Target, the sulfur carrier protein ThiS from Pseudomonadota: MEIELNGLPHLVKDRQNVRELVDELNLAQQALAVAVNREVVPRSMWLQRVLQPHDQVDLVRPIGGG

Starting design, an 82-residue minibinder: MSFLERQIKKELNKLLIIALEKGNREVKEGAAQAIVLFYEGDYDRFDKEIDYIINDLAPKIDAPEFKKIAKKIKKINIKLMN

A model of the two together, with the target as the first chain:
């Protein structure tokens, strides 16, 4: 099935969750902010958030000054 | 989870969405840092990150609501830390 990942089409397995997506992208070692359909999905919920066709997924690295 | 923590989570969601829609890379990454620090429970570093957003990142985004939301988060977090 197809999702939108950072504004670009991306293929995922049926019933793939956010944790599996992050692992597939080799981002599991990084702190990461994730939003699905404009709603933050915290790391504690990544295994529970199952991706749906055409979900809008944004992955953002947490870099700040403070 | 406390009422104040739920309020911060709602405002952080709004903050990230504005950053994604209108922010440059630096603004997006700073908002993401605040979210990660908050959910990790590092409230001291979270408070410092909110100051950075207010003072250094908000001038870089043409969205006056971005600074207003960050200031609201600051006020709530002061209550939460006390």
């Amino acid at each position: 099935m197809e999702i939108e990942l950072n504004g670009l089409p991306h293929l995922v397995k049926d019933r793939q969750n956010v944790r599996e997506l992050v692992d597939e992208l080799n981002l599991a070692q990084q702190a990461l902010a994730v939003a699905v359909n404009r709603e933050v999905v915290p790391r504690s919920m990544w295994l529970q958030r199952v991706l749906q066709p055409h979900d809008q997924v944004d992955l953002v690295r947490p870099i700040g000054g403070g | 989870m406390s009422f104040l923590e739920r309020q911060i989570k709602k405002e952080l969601n709004k903050l990230l969405i504005i950053a994604l829609e209108k922010g440059n890379r630096e603004v997006k990454e700073g908002a993401a840092q605040a979210i990660v620090l908050f959910y990790e429970g590092d409230y001291d570093r979270f408070d410092k990150e909110i100051d950075y957003i207010i003072n250094d990142l908000a001038p870089k985004i043409d969205a006056p609501e971005f600074k207003k939301i960050a200031k609201k988060i600051k006020k709530i977090n002061i209550k939460l830390m006390n």

The site on ThiS combines a nonpolar strand surface (A33, V34, A35, V60) with nonpolar loop residues (A31, L32, V40, P42, P62, I63). It also takes in the charged R38, E39, D58 and R61, and reaches the glycine-rich tail. The starting binder's first helix meets target R38, V40 and D58, its second covers much of the nonpolar surface, and its third meets the tail.

All structures and binding outcomes here are predictions, with no affinity measurements behind them. Each candidate makes one or two swaps in the current lead, the best design so far, which at first is the starting design.

## Candidate 1: L20H

Binder L20, in the first helix, rests against target D58. What happens when L20H puts a polar ring beside that acid?

Result: A large predicted loss. The binder can no longer be placed on ThiS with confidence, so the histidine has no contacts to interpret. Leucine's shape or nonpolar character may matter more here than offering the aspartate a polar partner.

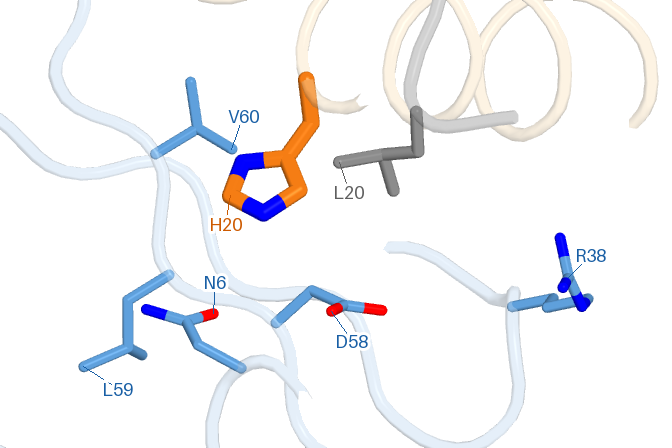
L20H near target R38, D58 and V60, with the old side chain gray, the new one orange and target residues blue. In every panel, a dashed line is a polar contact in that particular model; the discussion ignores those that don't recur across predictions.

## Candidate 2: E21K

Binder E21 lies against target R38. How does reversing its charge with E21K affect the design?

Result: The candidate ranks lower. Lysine keeps no steady hold on the target where glutamate met the arginine, probably because the two positive side chains repel each other.

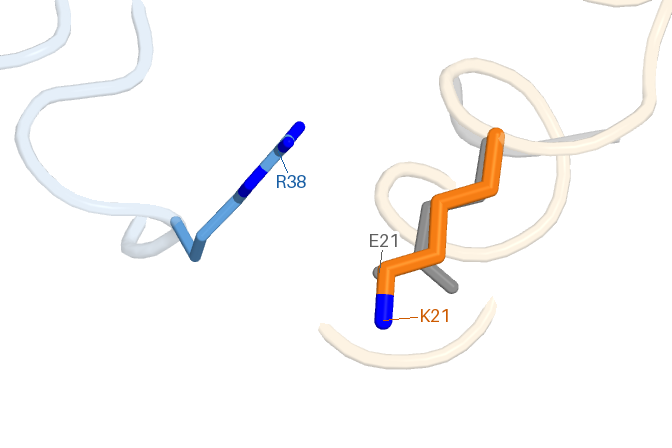
E21K beside target R38.

## Candidate 3: A32F

In the second helix, binder A32 faces target V60 and P62. What does A32F do by offering them a larger nonpolar surface?

Result: Predicted binding is sharply reduced, and no reliable bound arrangement emerges. Phenylalanine suits these neighbours chemically, but the alanine methyl group may already fill the available space.

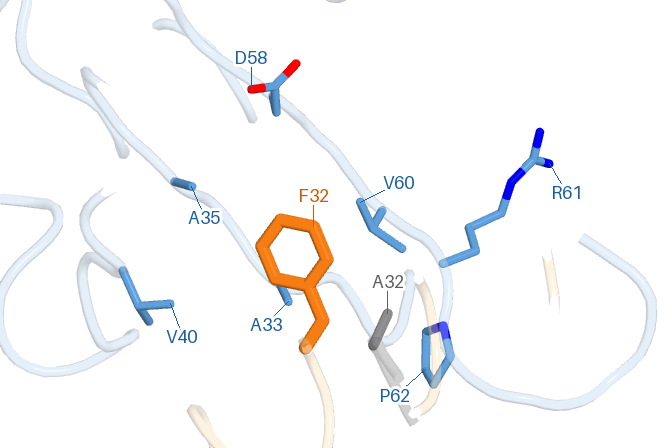
A32F among target A33, V60, R61 and P62.

## Candidate 4: A32L

Leucine is smaller and more flexible than phenylalanine. How does A32L fare at the same spot?

Result: It ranks far below the current lead. Alanine's contacts with target V60 and P62 again give way to an uncertain placement, suggesting that even a medium-sized side chain holds the helix away from ThiS.

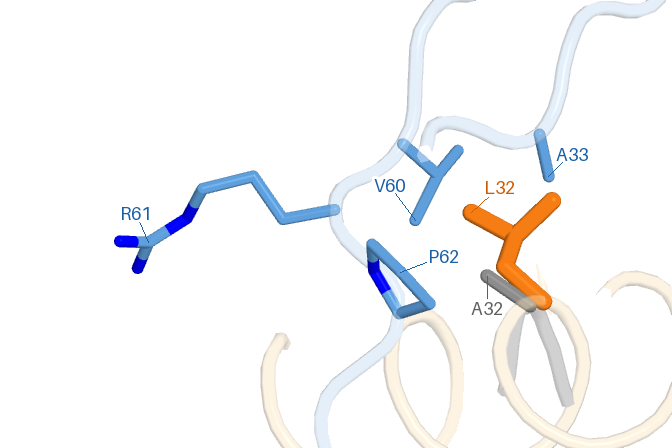
A32L laid onto the earlier design's pose, with target A33, V60, R61 and P62.

## Candidate 5: I17A+L20R

What follows when I17A+L20R shortens the binder side chain beside target R38 and sets a positive charge next to target D58?

Result: The modelled interaction gets weaker. Binder R20 forms a salt bridge with target D58, and binder A17 still reaches target R38. Some contacts appear elsewhere, but binder N13 loses its hydrogen bond to the target R38 backbone and binder V36 leaves target L32. Either swap could be responsible, and a new salt bridge evidently does not guarantee a predicted gain.

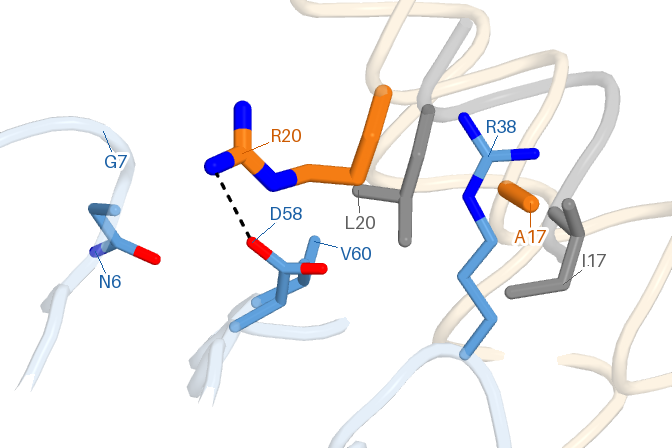
I17A+L20R with target R38, D58 and V60.

## Candidate 6: L20Y

Tyrosine offers both a broad ring and a hydroxyl that can bond to an acid. Does L20Y suit the surface around target D58?

Result: Predicted binding falls steeply. As with histidine, the model finds no convincing complex once the leucine against target D58 is replaced. A rigid, flat ring may fit this spot poorly.

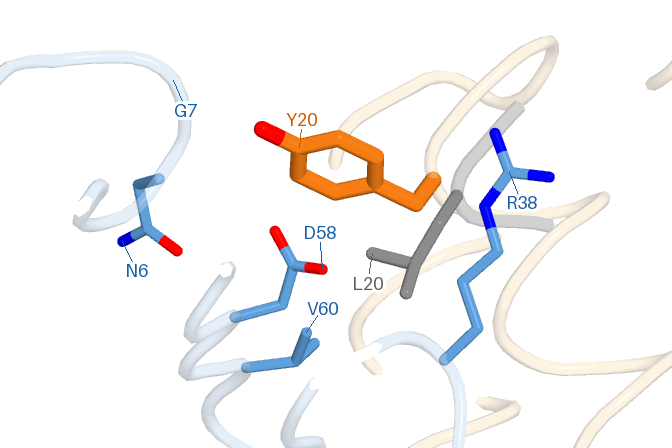
L20Y near target N6, R38, D58 and V60.

## Candidate 7: V36M+Y52T

Binder V36 meets target A31 and L32, while binder Y52 lies against target G65. What is the effect of lengthening one and shortening the other with V36M+Y52T?

Result: This pair ranks far lower. Methionine keeps valine's partners, whereas threonine has no lasting contact with ThiS. The missing ring against the tail is one plausible cause and a poorer methionine fit is another, but the swaps are not tested separately.

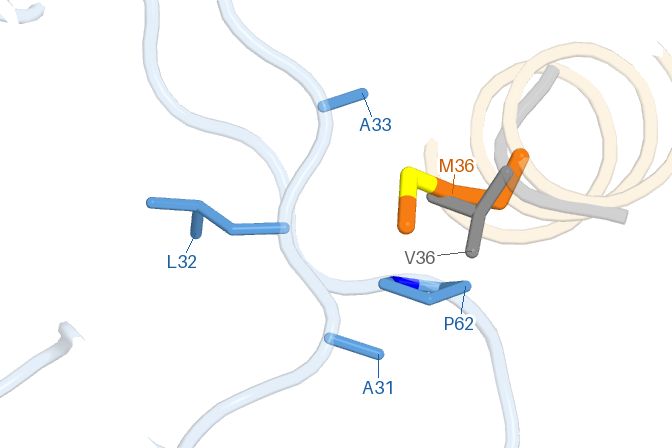
V36M with target A31, L32, A33 and P62.

## Candidate 8: N13G+E49D

Binder N13 hydrogen-bonds to the backbone of target R38 and V40, and binder E49 to that of target G66. How does the design respond to the shorter residues of N13G+E49D?

Result: A predicted loss. Those hydrogen bonds disappear, leaving glycine grazing target V40 and aspartate grazing target I63. Binder Y52 picks up target I63, while binder A32 loses target P62. Hydrogen bonds need precise reach, so either shortening could account for the decline.

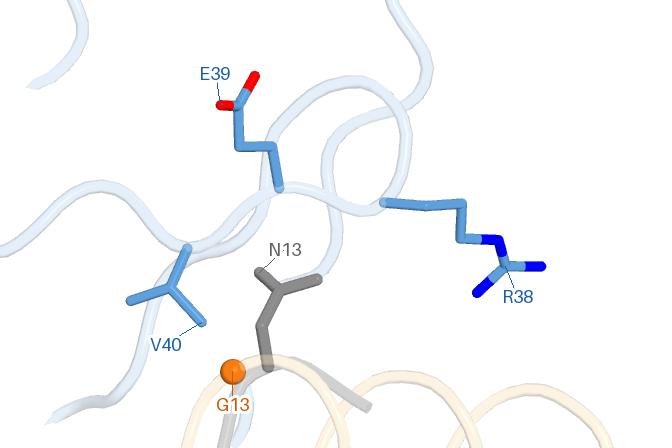
N13G beside target R38, E39 and V40.

## Candidate 9: A32W+E49T

A32W+E49T places tryptophan opposite target V60 and P62, and threonine where the binder meets target G66. Where does this candidate rank?

Result: Far lower, with no trustworthy placement on ThiS. Crowding at binder position 32 would agree with the phenylalanine and leucine results, although E49T may contribute too.

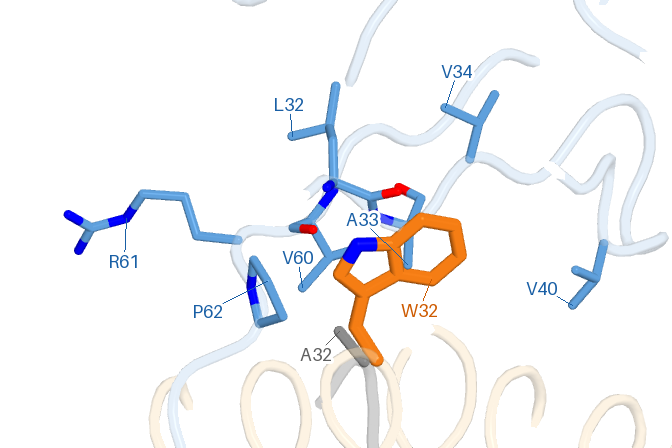
A32W laid onto the earlier design's pose, with target A33, V40, V60 and P62.

## Candidate 10: A32M+Y52W

Methionine is unbranched and can bend around its neighbours. What does A32M+Y52W achieve by pairing it with a larger ring near target G65?

Result: The modelled interaction gets much weaker. The complex is too uncertain to assign contacts to either new residue. Flexibility may not make up for size at binder position 32, though the tryptophan's share of the loss is unknown.

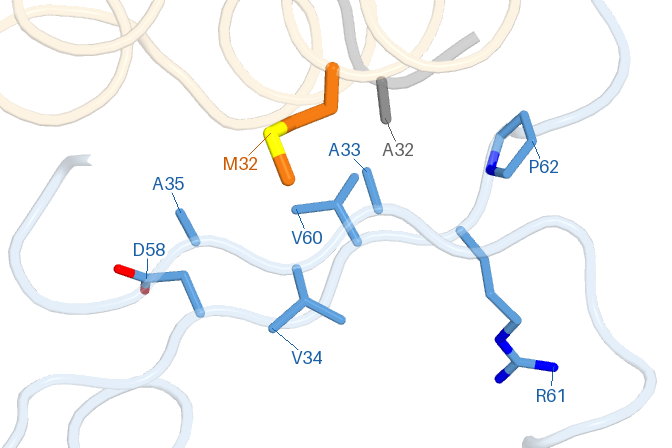
A32M among target A33, A35, V60 and P62.

## Candidate 11: A32G+E40M

What if A32G+E40M removes the side chain at binder position 32 and replaces a glutamate that has no regular target partner?

Result: Predicted binding is reduced. Glycine only brushes target A33 and V60, and the methionine stays unengaged, although binder I35 gains target A33 and binder Y39 gains target V40. Alanine's methyl group probably helps both packing and helix stability, but E40M cannot be excluded as a cause.

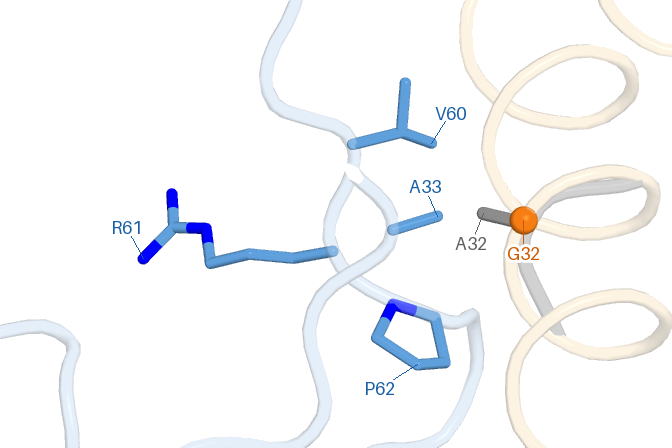
A32G with target A33, V60, R61 and P62.

## Candidate 12: L20A

Alanine is nonpolar and favors helices. How does L20A compare with leucine beside target D58?

Result: It brings a large predicted loss. Alanine hardly reaches target D58. Contacts shift elsewhere too: binder N13 settles against target E39 and V40 but loses its bond to the target R38 backbone, and binder V36 loses target L32. Leucine seems to supply a fit that the smaller residue and the rings do not reproduce.

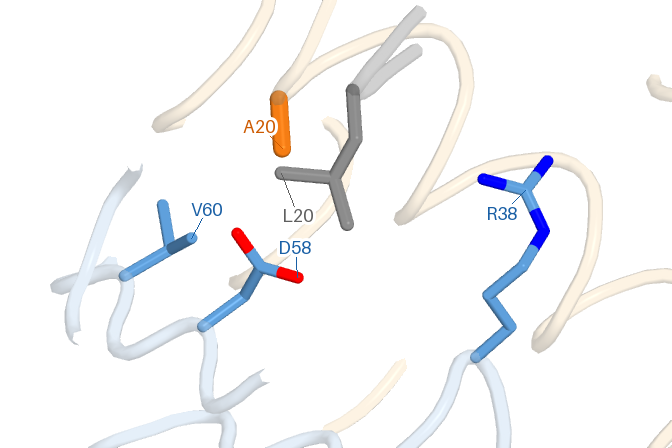
L20A near target R38, D58 and V60.

## Candidate 13: Q33G+I35V

Binder Q33 lies against target P62 and G64, and binder I35 against target V40. What comes of trimming both with Q33G+I35V?

Result: The candidate ranks higher and becomes the current lead, so both swaps carry forward. Glycine only skims target P62, valine meets target A33, and binder Y39 gains target V40. Less bulk may let the second helix seat more comfortably, but neither swap can be credited alone.

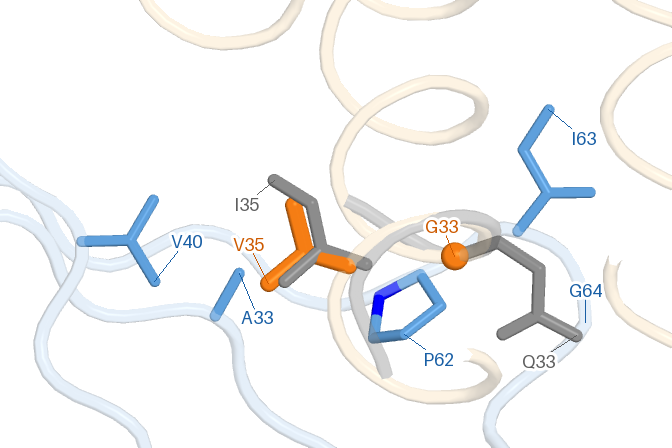
Q33G+I35V with target A33, V40, P62 and G64.

## Candidate 14: E21Y+E26W

In the current lead, binder E21 forms a salt bridge with target R38, while binder E26 has no stable target contact. How do the aromatic residues of E21Y+E26W perform?

Result: They give a predicted loss. Tyrosine lies against target R38 without the charge pairing, and tryptophan finds no consistent partner. Together with E21K, this suggests that an acid suits binder position 21, although E26W may carry its own cost.

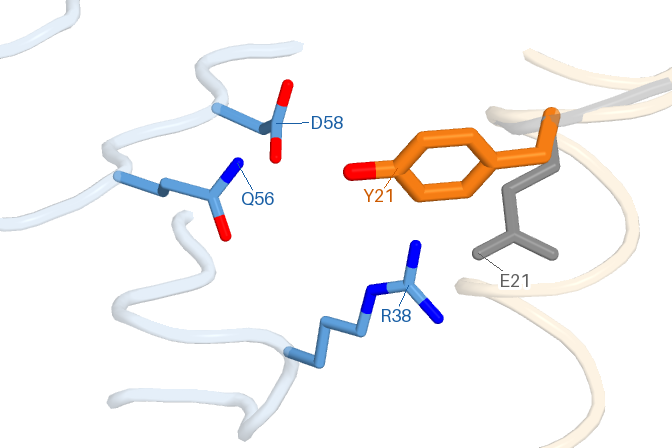
E21Y near target R38, Q56 and D58.

## Candidate 15: L16F

Binder L16, in the first helix, makes light contact with target A35 and V40. What changes with the ring of L16F?

Result: Predicted binding is improved, and L16F joins Q33G+I35V in the current lead. Phenylalanine sits against target A33, A35, V40 and V60. The short alanine side chains probably leave a shallow nonpolar hollow between the valines, which the ring fills better than leucine does.

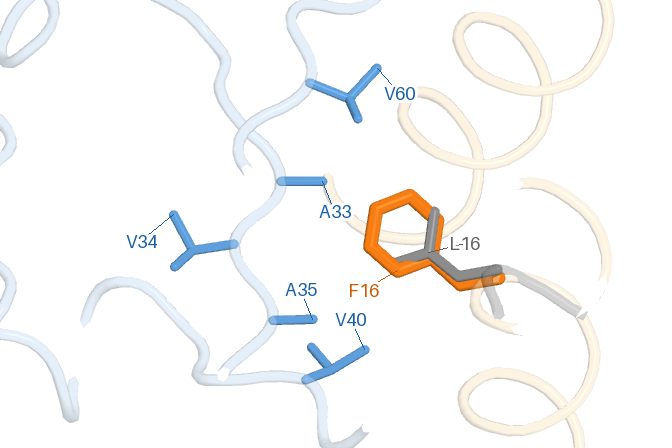
L16F among target A33, A35, V40 and V60.

## Candidate 16: I17Y

One position along, binder I17 rests against target R38. Aromatic rings can stack with arginine, so what does I17Y do?

Result: The design ranks far lower. Tyrosine still meets target R38, and binder N13 adds a contact with target E39. These contacts do not explain the drop.

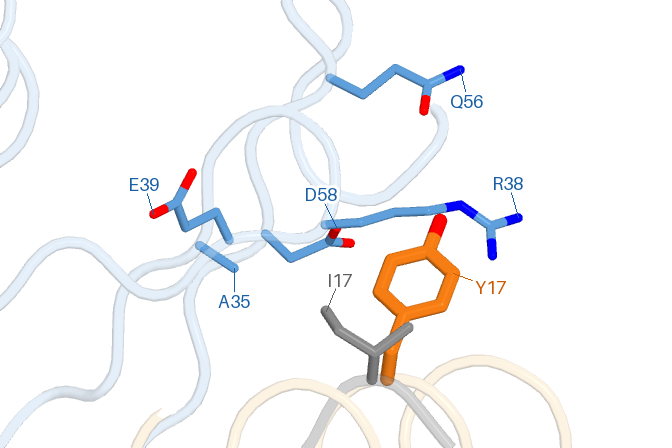
I17Y with target A35, R38, E39 and D58.

## Candidate 17: G33F

Binder G33 sits just within reach of target P62. How does giving it a large side chain with G33F affect the ranking?

Result: Predicted binding is essentially unchanged, and the current lead keeps glycine. The ring meets target P62, I63 and G64. Binder E29 and G30 gain backbone-to-backbone hydrogen bonds with target I63, and binder E49 bonds to the target G65 backbone. However, binder V35 loses target V40, and binder V36 loses target A31 and L32, so the gains and losses may cancel.

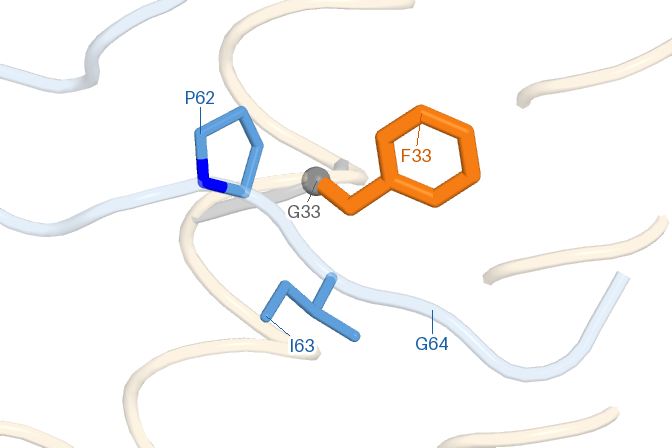
G33F beside target P62, I63 and G64.

## Candidate 18: G33Y+V35M

G33Y+V35M puts tyrosine near target P62 and lengthens the binder residue that now meets target A33 and V40. How does the combination fare?

Result: Predicted binding is greatly reduced. Tyrosine makes the same contacts as phenylalanine, the backbone bonds to target I63 appear again, and methionine keeps valine's partners. Yet binder N13 loses its hydrogen bonds to target R38 and V40, and binder F16 loses target A35. The combined bulk may shift the first helix out of position.

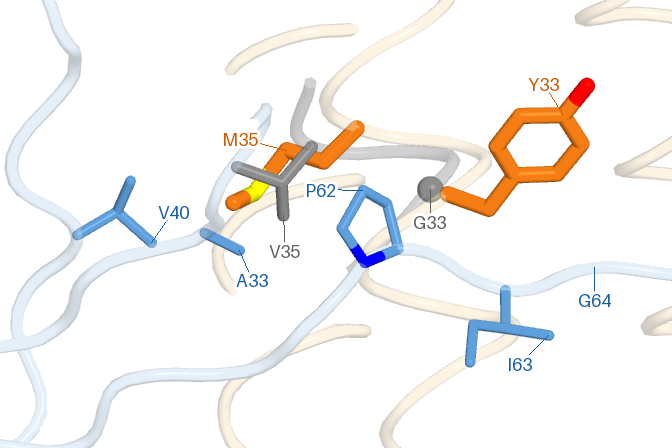
G33Y+V35M with target A33, V40, P62, I63 and G64.

## Candidate 19: I17M

What happens when I17M offers target R38 a flexible nonpolar chain in place of a branched one?

Result: The candidate ranks about level with the current lead, which keeps isoleucine. Methionine preserves the contact with target R38. Given the tyrosine result, this position may accommodate a medium-sized chain more readily than a bulky ring.

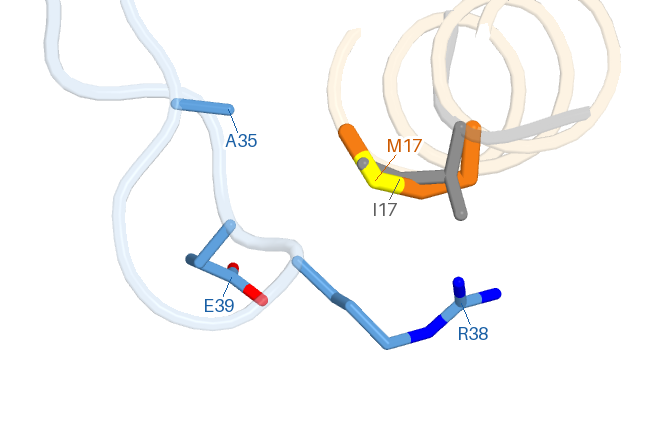
I17M near target A35, R38 and E39.

The best design overall carries L16F+Q33G+I35V, ranks far above the start and has a confidently predicted interface.

Its sequence: MSFLERQIKKELNKLFIIALEKGNREVKEGAAGAVVLFYEGDYDRFDKEIDYIINDLAPKIDAPEFKKIAKKIKKINIKLMN

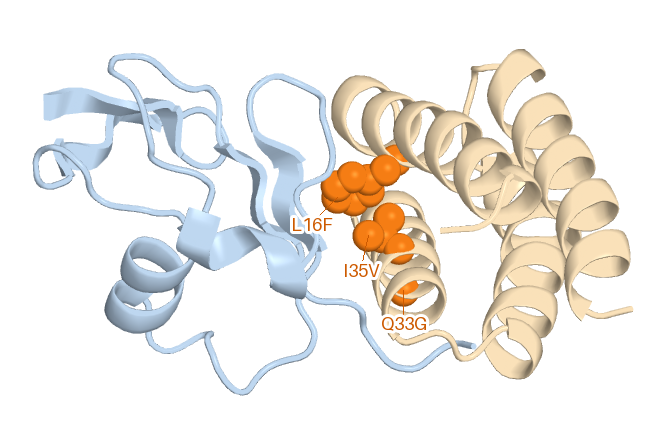
The final complex, with ThiS pale blue, the binder pale orange and the changed residues of L16F+Q33G+I35V as orange spheres.

## What ThiS wants from a binder

On the binder's first helix, the predictions favor phenylalanine at position 16 to cover target A33, A35, V40 and V60. They also favor keeping leucine at 20 against target D58, with isoleucine or methionine at 17 and glutamate at 21 beside target R38. Binder N13 appears useful for bonding to the backbone of target R38 and V40, though it is never changed alone.

On the second helix, the predictions favor compact residues: alanine at 32 against target V60 and P62, and glycine at 33 together with valine at 35. Phenylalanine at 33 is tolerated without a predicted gain. Binder V36 covers target A31, L32, A33 and P62, binder Y39 covers target V40 and P42, and binder E29 meets target I63.

The predictions argue against enlarging binder position 32, putting histidine, tyrosine or alanine at 20, placing tyrosine at 17, or reversing the charge at 21. Extra contacts along the target's tail bring no predicted benefit when they come with losses on the nonpolar surface or in the backbone hydrogen bonds made by binder N13.